Designing a minibinder against an OmpA family protein from Spirosoma

The target is an OmpA family protein from Spirosoma, possibly just one domain of it. The site spans a helix, a strand and the loop after that strand. All structures and effects on binding here come from a computational model, so they are informed guesses and not measurements.

Target sequence: MLIAPKGEPTQLKSIRFAQSKPELLPESQAELDQLLAFMNGNPKAEIELAGHTDNQGNFEENVQLSRLRVEAVKEYLVRNGIAASRVTAKGYGPSRPIASNNHEETRRLNRRVEFTVTKE

Starting binder, 89 residues: SKEKIREILKLFEKFVKENNVPEGDAKNIRGAVNLIIKKLKKADEEDDDDEERILEDIEFYLEVLKDFAENIGLDPDEYIRKIKEIVYR

Predicted complex (target, then binder):
Amino acid sequence: MLIAPKGEPTQLKSIRFAQSKPELLPESQAELDQLLAFMNGNPKAEIELAGHTDNQGNFEENVQLSRLRVEAVKEYLVRNGIAASRVTAKGYGPSRPIASNNHEETRRLNRRVEFTVTKE
Amino acid sequence: SKEKIREILKLFEKFVKENNVPEGDAKNIRGAVNLIIKKLKKADEEDDDDEERILEDIEFYLEVLKDFAENIGLDPDEYIRKIKEIVYR
């Protein structure tokens, strides 16, 4: 059960993508369904899906990859009945780190997808 | 909008020079500028029914630029303001 206070990012820790691609992997299904249940259980809620990368590689490509990844999540929600106007998908690339990018152990924490309730 | 693109790139070079931006960071900021330029080129196409969406995308990439620049200790506000003036002219 997802618990998401308004305005605070909530990580989607089990959503996985093919390496360097926006394709959702099958192990994402359970958490996608939890997000869908959250949206159905909170019918006035609007969310921003935020994609993030670490700082490795090309900045422009990372911004676009992170956007396409969260657009895939939005597409899942919309296909399952969530109004598109309730979901904004944004790719931040490496611009909003939550941990140091200097060591792989911390850098991997920046590779993440979050959602934030923007209206309820 | 070739003139707008040229002006934005000149502002980028001035910003990098005035702030002594390290080469690696400058490349990343240029990446955000490239995203804005790509959207400006789309806005120049005659059959542009999504101009409002294009401008919203540009505003988002300016936010990405701002976030990155501030994370490395720069103050991009004047540069962003000047880019906006060019975009909306």

The target's helix presents Phe59, Glu60, Val63, Gln64 and Arg67, its strand Lys90 and Gly91, and its loop Tyr92, Ser95, Arg96 and Pro97. The binder faces these with its second and third helices. Each candidate changes binder residues in the current lead, initially the starting design, and is compared with that lead.

1. Glu63Asp shortens an acid in the third helix that forms a salt bridge with the target's Arg96. Predicted binding is far weaker than for the current lead. The model cannot place this binder confidently, so one can only guess that aspartate holds its charge too near the backbone to suit this spot.

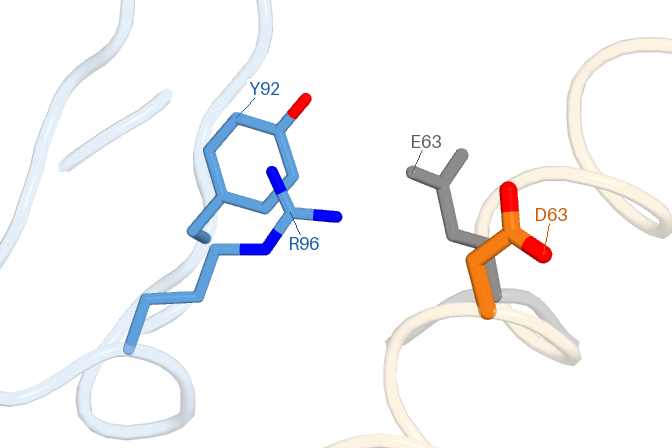
Glu63Asp near the target's Tyr92 and Arg96, with the old side chain gray, the new one orange and target residues blue. Only one of the repeated predictions is pictured each time, with dashes for its possible hydrogen bonds; the discussion ignores those that don't recur across predictions.

2. Asp67Trp, a turn further along, replaces a residue that both rests against the target's Arg96 and pairs with its charge. The computed verdict is strongly detrimental. No reliable complex emerges. Losing the charge and adding a bulky ring could each be responsible.

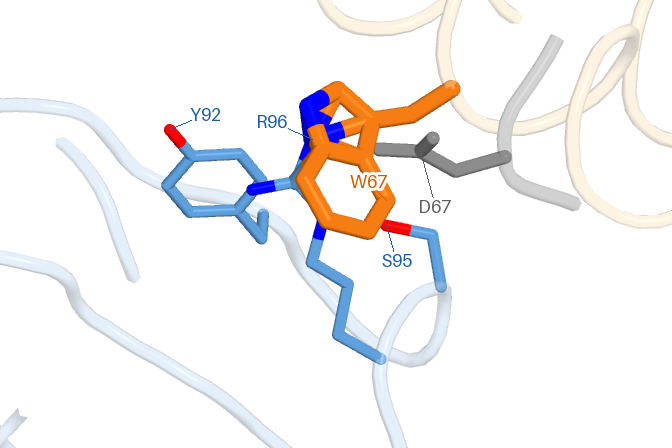
Asp67Trp with the target's Tyr92, Ser95 and Arg96.

3. Glu63Leu trades the salt bridge to the target's Arg96 for a hydrophobic side chain. Modelled binding is greatly enhanced, and this becomes the current lead. Leucine only grazes the target's Tyr92 and Arg96, so contacts hardly explain the gain. Its preference for helices, well above aspartate's, may help, and this salt bridge appears dispensable.

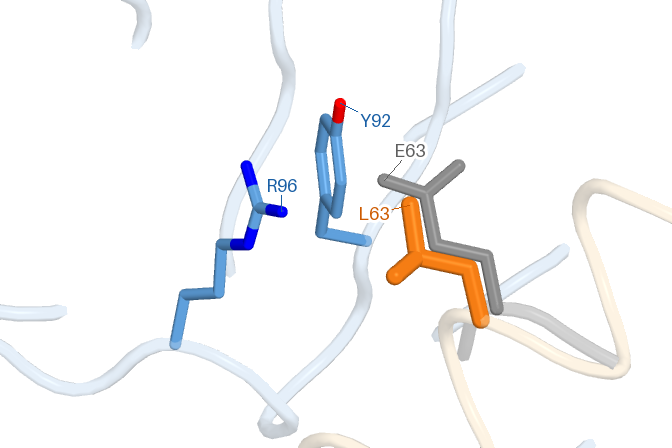
Glu63Leu with the target's Tyr92 and Arg96.

4. Asn34Arg alters a second-helix residue that just brushes the target's Glu60. Binding is expected to be much weaker. Arginine does form a salt bridge with that glutamate, which leaves the loss unexplained by contacts. The binder's Lys38 already pairs with the same acid, so a second positive charge may add little.

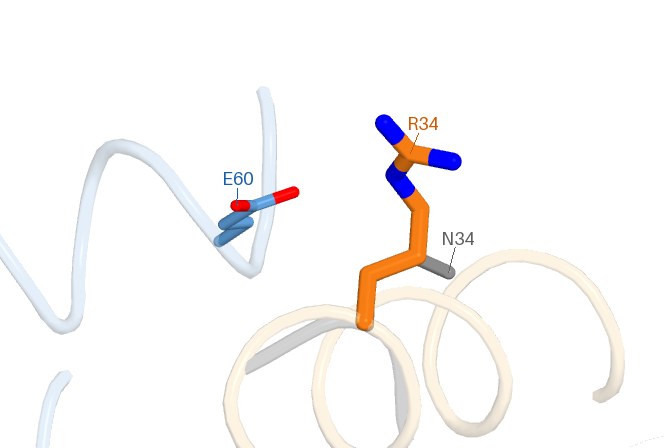
Asn34Arg with the target's Glu60.

5. Asn28Lys, Leu35Arg and Phe68Leu come together. The binder's Asn28 and Phe68 lie against the target's Phe59, while Leu35 covers the target's Glu60, Val63 and Gln64. The predicted effect is severely harmful, and no trustworthy arrangement is found. Putting charges into packed positions is a plausible cause, but no single change can be blamed.

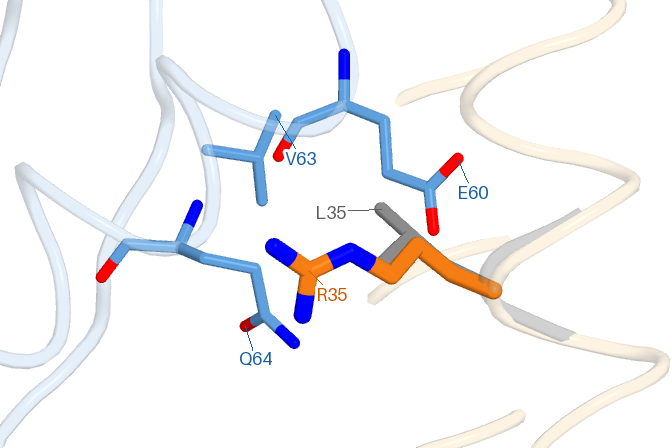
Leu35Arg, laid onto the earlier design's pose, with the target's Glu60, Val63 and Gln64.

6. Phe60Leu removes a third-helix ring that lies across the target's Lys90, Gly91 and Tyr92. Computed binding is sharply diminished. Leucine keeps the lysine and tyrosine contacts but loses the glycine, and the binder's Val64 now meets the target's Tyr92. Glycine leaves the backbone exposed, and a flat ring probably covers it better than a branched chain.

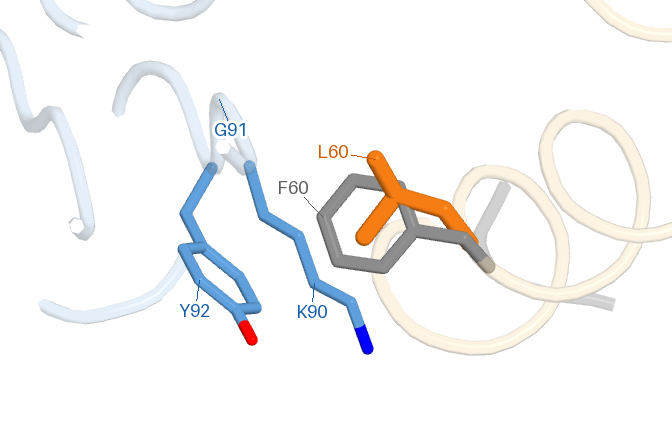
Phe60Leu with the target's Lys90, Gly91 and Tyr92.

7. Phe68Tyr adds a hydroxyl to a ring that sits against the target's Phe59. Predicted binding is stronger, so Tyr68 joins Leu63 in the current lead. The ring keeps the same partner and gains no evident hydrogen bond. Perhaps a polar tip suits a partly exposed position, though the contacts do not settle it.

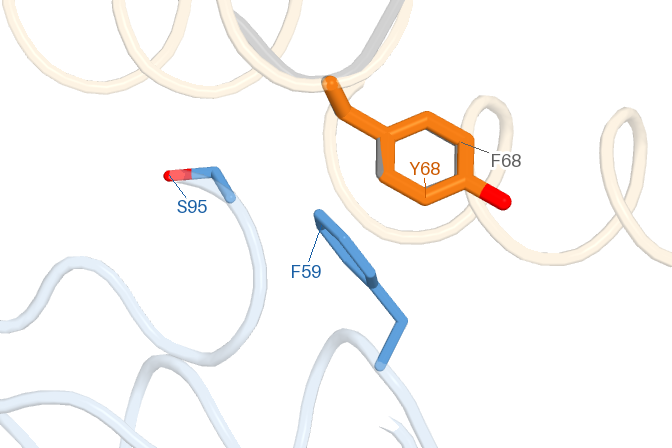
Phe68Tyr with the target's Phe59 and Ser95.

8. Phe60His puts a smaller, more polar ring over the target's Lys90, Gly91 and Tyr92, where phenylalanine packs. The model judges it highly detrimental and gives no dependable placement. In this sequence, at least, keeping a flat ring is not enough.

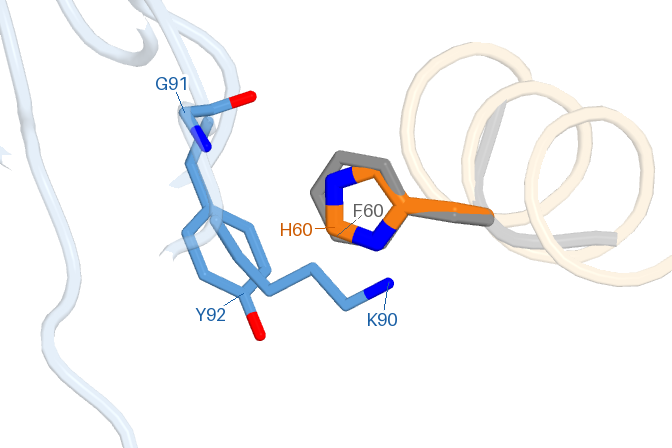
Phe60His, laid onto the earlier design's pose, with the target's Lys90, Gly91 and Tyr92.

9. Asn28Asp, Glu46Gly and Tyr68Phe alter two residues touching the target's Phe59, plus a loop residue, Glu46, with no lasting target contact. Expected binding is diminished. Asp28 and Phe68 still meet that ring, the binder's Ala32 joins them, and Phe68 also reaches the target's Ser95. Undoing the helpful tyrosine may contribute, but the three effects are entangled.

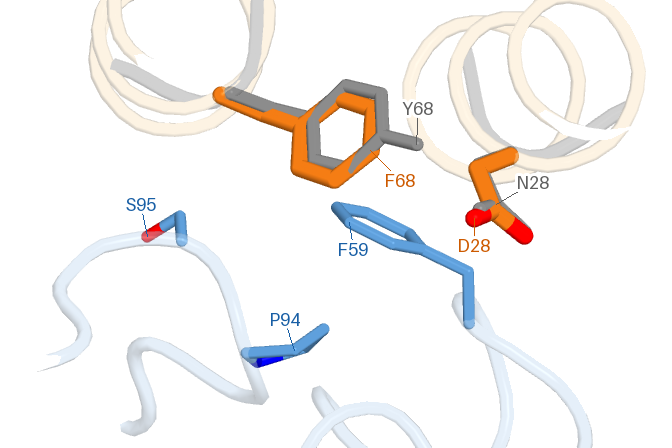
Tyr68Phe and Asn28Asp with the target's Phe59, Pro94 and Ser95.

10. Asn28Ile makes a polar neighbor of the target's Phe59 hydrophobic. Modelled binding falls far below that of the current lead, with no convincing complex. A greasy residue beside a phenyl ring sounds natural, but isoleucine's branching near the backbone, or the loss of the amide, may fit poorly here.

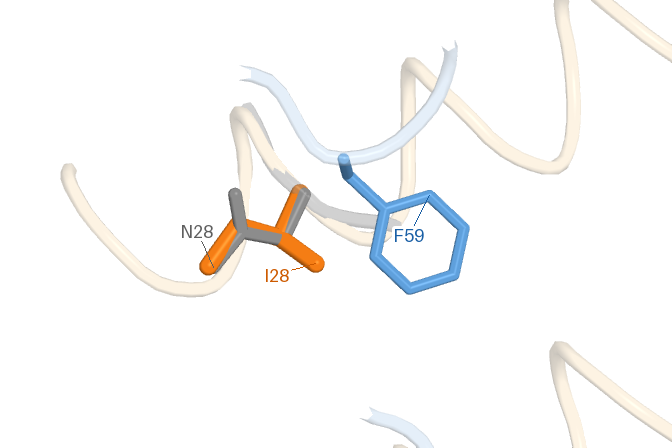
Asn28Ile with the target's Phe59.

11. Asn28Gln, Leu40Val and Phe60His alter a contact with the target's Phe59, a residue with no steady partner on the target, and the ring over its Lys90, Gly91 and Tyr92. The computed effect is negligible, and the current lead stays. Gln28 keeps its contact, while His60 packs on the lysine and tyrosine and hydrogen bonds to the glycine backbone. The binder's Ala32 and Val64 pick up the target's Phe59 and Tyr92, respectively. Histidine's fate seems to depend on the surrounding sequence.

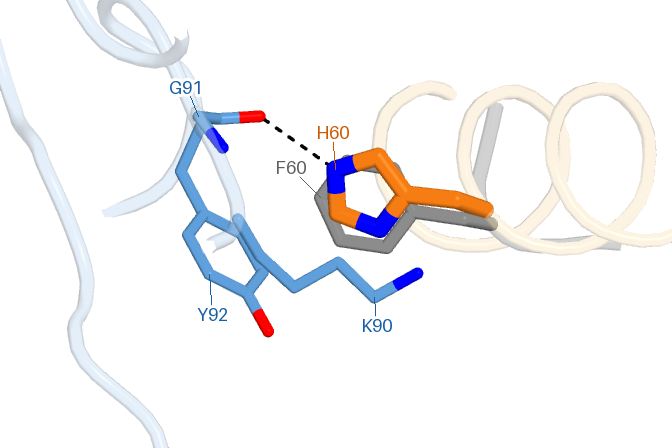
Phe60His with the target's Lys90, Gly91 and Tyr92.

12. Asn28Gln and Phe60His, again at the target's Phe59 and Lys90 to Tyr92, now come with Asp49Glu in a loop that makes no steady target contact. Predicted binding is essentially unaffected, and nothing is carried forward. The previous candidate's new contacts recur, though the binder's Asn71 loses its hydrogen bond to the backbone of the target's Ser95. Gln28, common to both, may help accommodate histidine, but it is never tested alone.

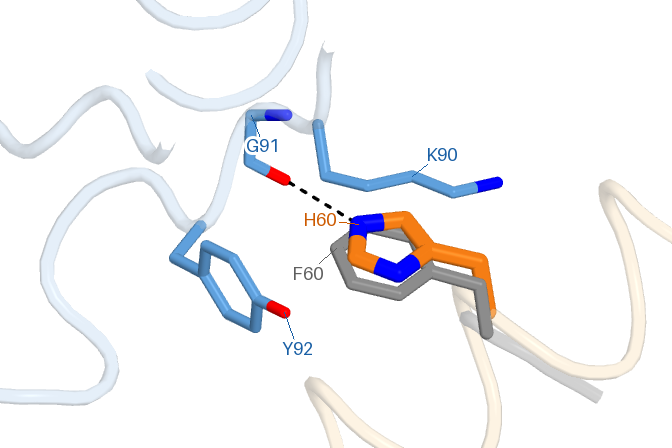
Phe60His again, beside the target's Lys90, Gly91 and Tyr92.

13. Asn28Leu, Tyr61His and Asp67Tyr replace contacts with the target's Phe59, its Val63, and its Ser95 and Arg96, respectively, including the salt bridge to that arginine. Binding is expected to be far weaker. The model finds no credible placement. The result echoes Asn28Ile and Asp67Trp, and says little about His61 itself.

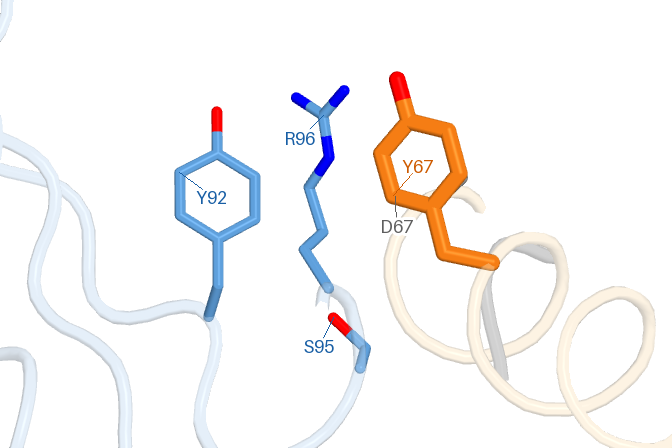
Asp67Tyr with the target's Tyr92, Ser95 and Arg96.

14. Asn28Asp, now alone, turns the amide against the target's Phe59 into an acid. The modelled verdict is detrimental. Aspartate keeps the contact and the binder's Ala32 gains one with the same ring, but its Asp67 no longer packs against the target's Arg96. A charge beside a nonpolar ring is probably unfavorable, and could account for the loss in candidate 9.

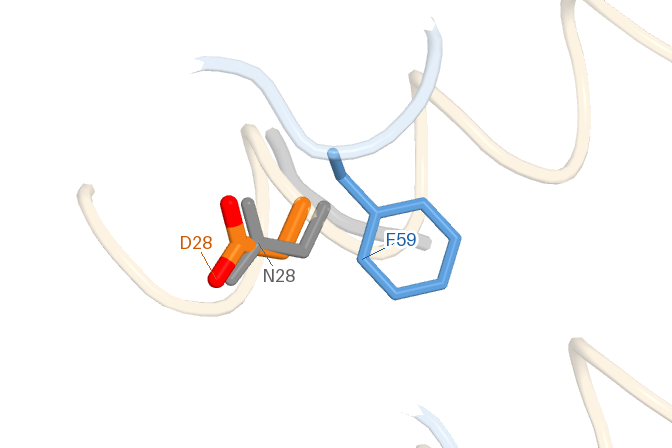
Asn28Asp with the target's Phe59.

15. Pro22Ser, Phe60His and Leu63Glu change a loop residue without steady target contact, the ring over the target's Lys90, Gly91 and Tyr92, and the leucine grazing its Tyr92 and Arg96. Computed binding is enhanced, and all three enter the current lead. His60 packs on the lysine and tyrosine and hydrogen bonds to the glycine backbone, Glu63 regains its salt bridge, and the binder's Val64 meets the target's Tyr92. Histidine alone did badly and leucine had beaten glutamate, so the gain appears to belong to the combination.

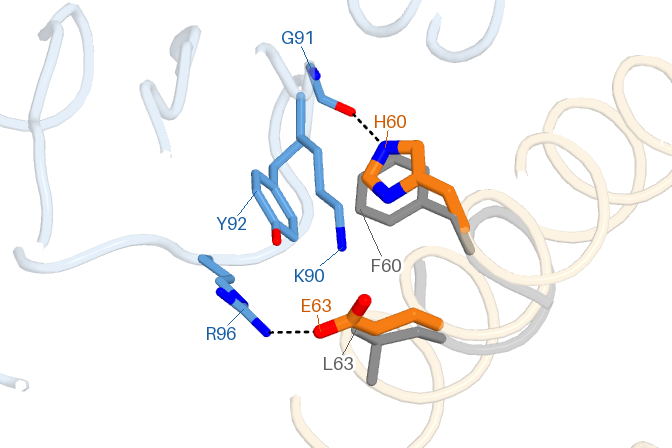
Phe60His and Leu63Glu with the target's Lys90, Gly91, Tyr92 and Arg96.

16. Gly31Arg adds a long side chain where the second helix lightly touches the target's Phe59 and Glu60. Predicted binding is much weaker than for the current lead. Arginine packs against the target's Asn58 and Phe59, but the binder's Leu35 loses the target's Gln64. The added bulk may prevent the helices from sitting close together.

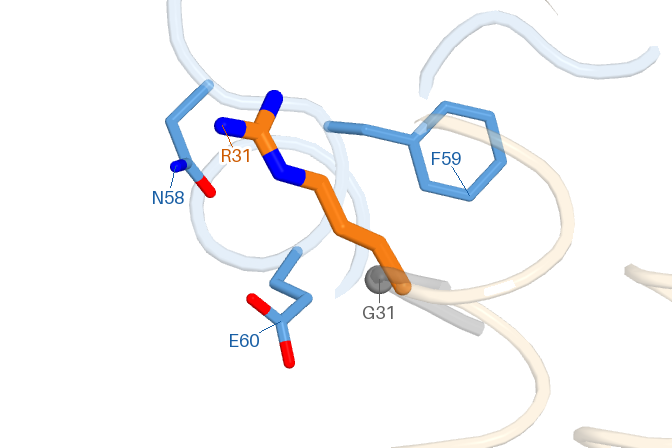
Gly31Arg with the target's Asn58, Phe59 and Glu60.

17. Glu23Pro changes a residue at the start of the second helix that has no persistent target contact. The model finds it inconsequential, and it is not kept. Proline makes no steady contact either, and is often tolerated in a helix's first turn.

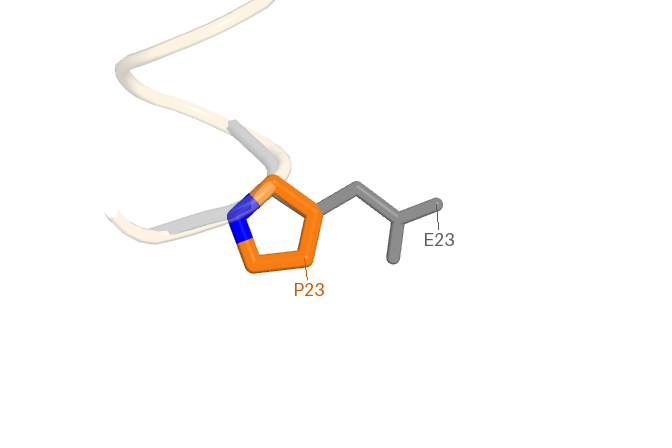
Glu23Pro, with no target residue near enough to draw.

18. Arg30Leu removes a charge from a second-helix position with no steady partner on the target. Expected binding is about the same, so the current lead stands. Leucine also stays clear of the target, and both residues suit a helix.

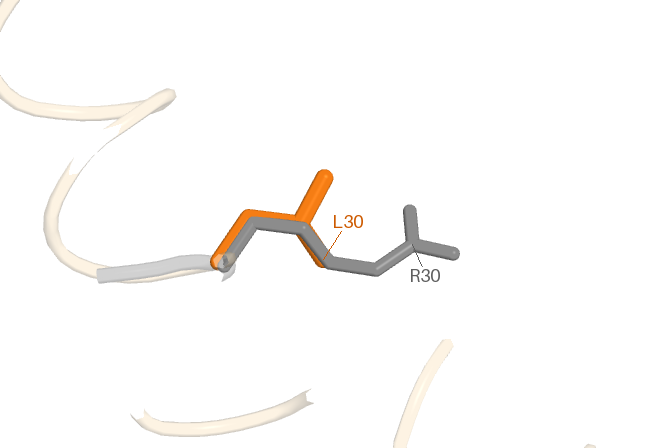
Arg30Leu, with no target residue close enough to show.

The best design overall is candidate 15, which differs from the start by Pro22Ser, Phe60His and Phe68Tyr. It is predicted to bind far better than the starting design, with a confidently modelled interface.

Final binder: SKEKIREILKLFEKFVKENNVSEGDAKNIRGAVNLIIKKLKKADEEDDDDEERILEDIEHYLEVLKDYAENIGLDPDEYIRKIKEIVYR

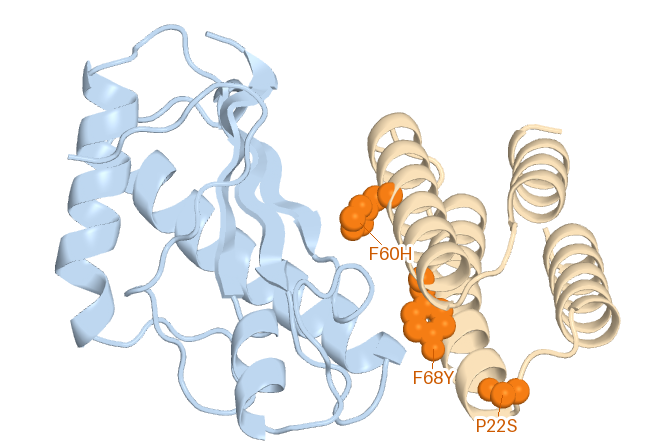
The final complex, with the target pale blue, the binder pale orange and side chains that differ from the start as orange spheres.

The predictions favor a binder that surrounds the target's Phe59 with Val64, a tyrosine at 68 and a neutral amide at 28, while staying small at 31. Along the same target helix, the binder's Leu35 and Tyr61 cover Val63 and Gln64, and its Asn34 and Lys38 engage Glu60, though of these four only Asn34 is varied alone.

Over the target's Lys90 to Tyr92, the model prefers a flat ring at binder position 60. Phenylalanine serves, while histidine adds a backbone hydrogen bond but holds up only alongside certain other changes. At the target's Arg96, it favors keeping the binder's Asp67, with leucine or glutamate at 63 depending on context.

The predictions argue against aspartate at binder position 63, large aromatics at 67, leucine at 60, charged or aliphatic residues at 28, and arginine at 31 or 34, even where that arginine makes new contacts.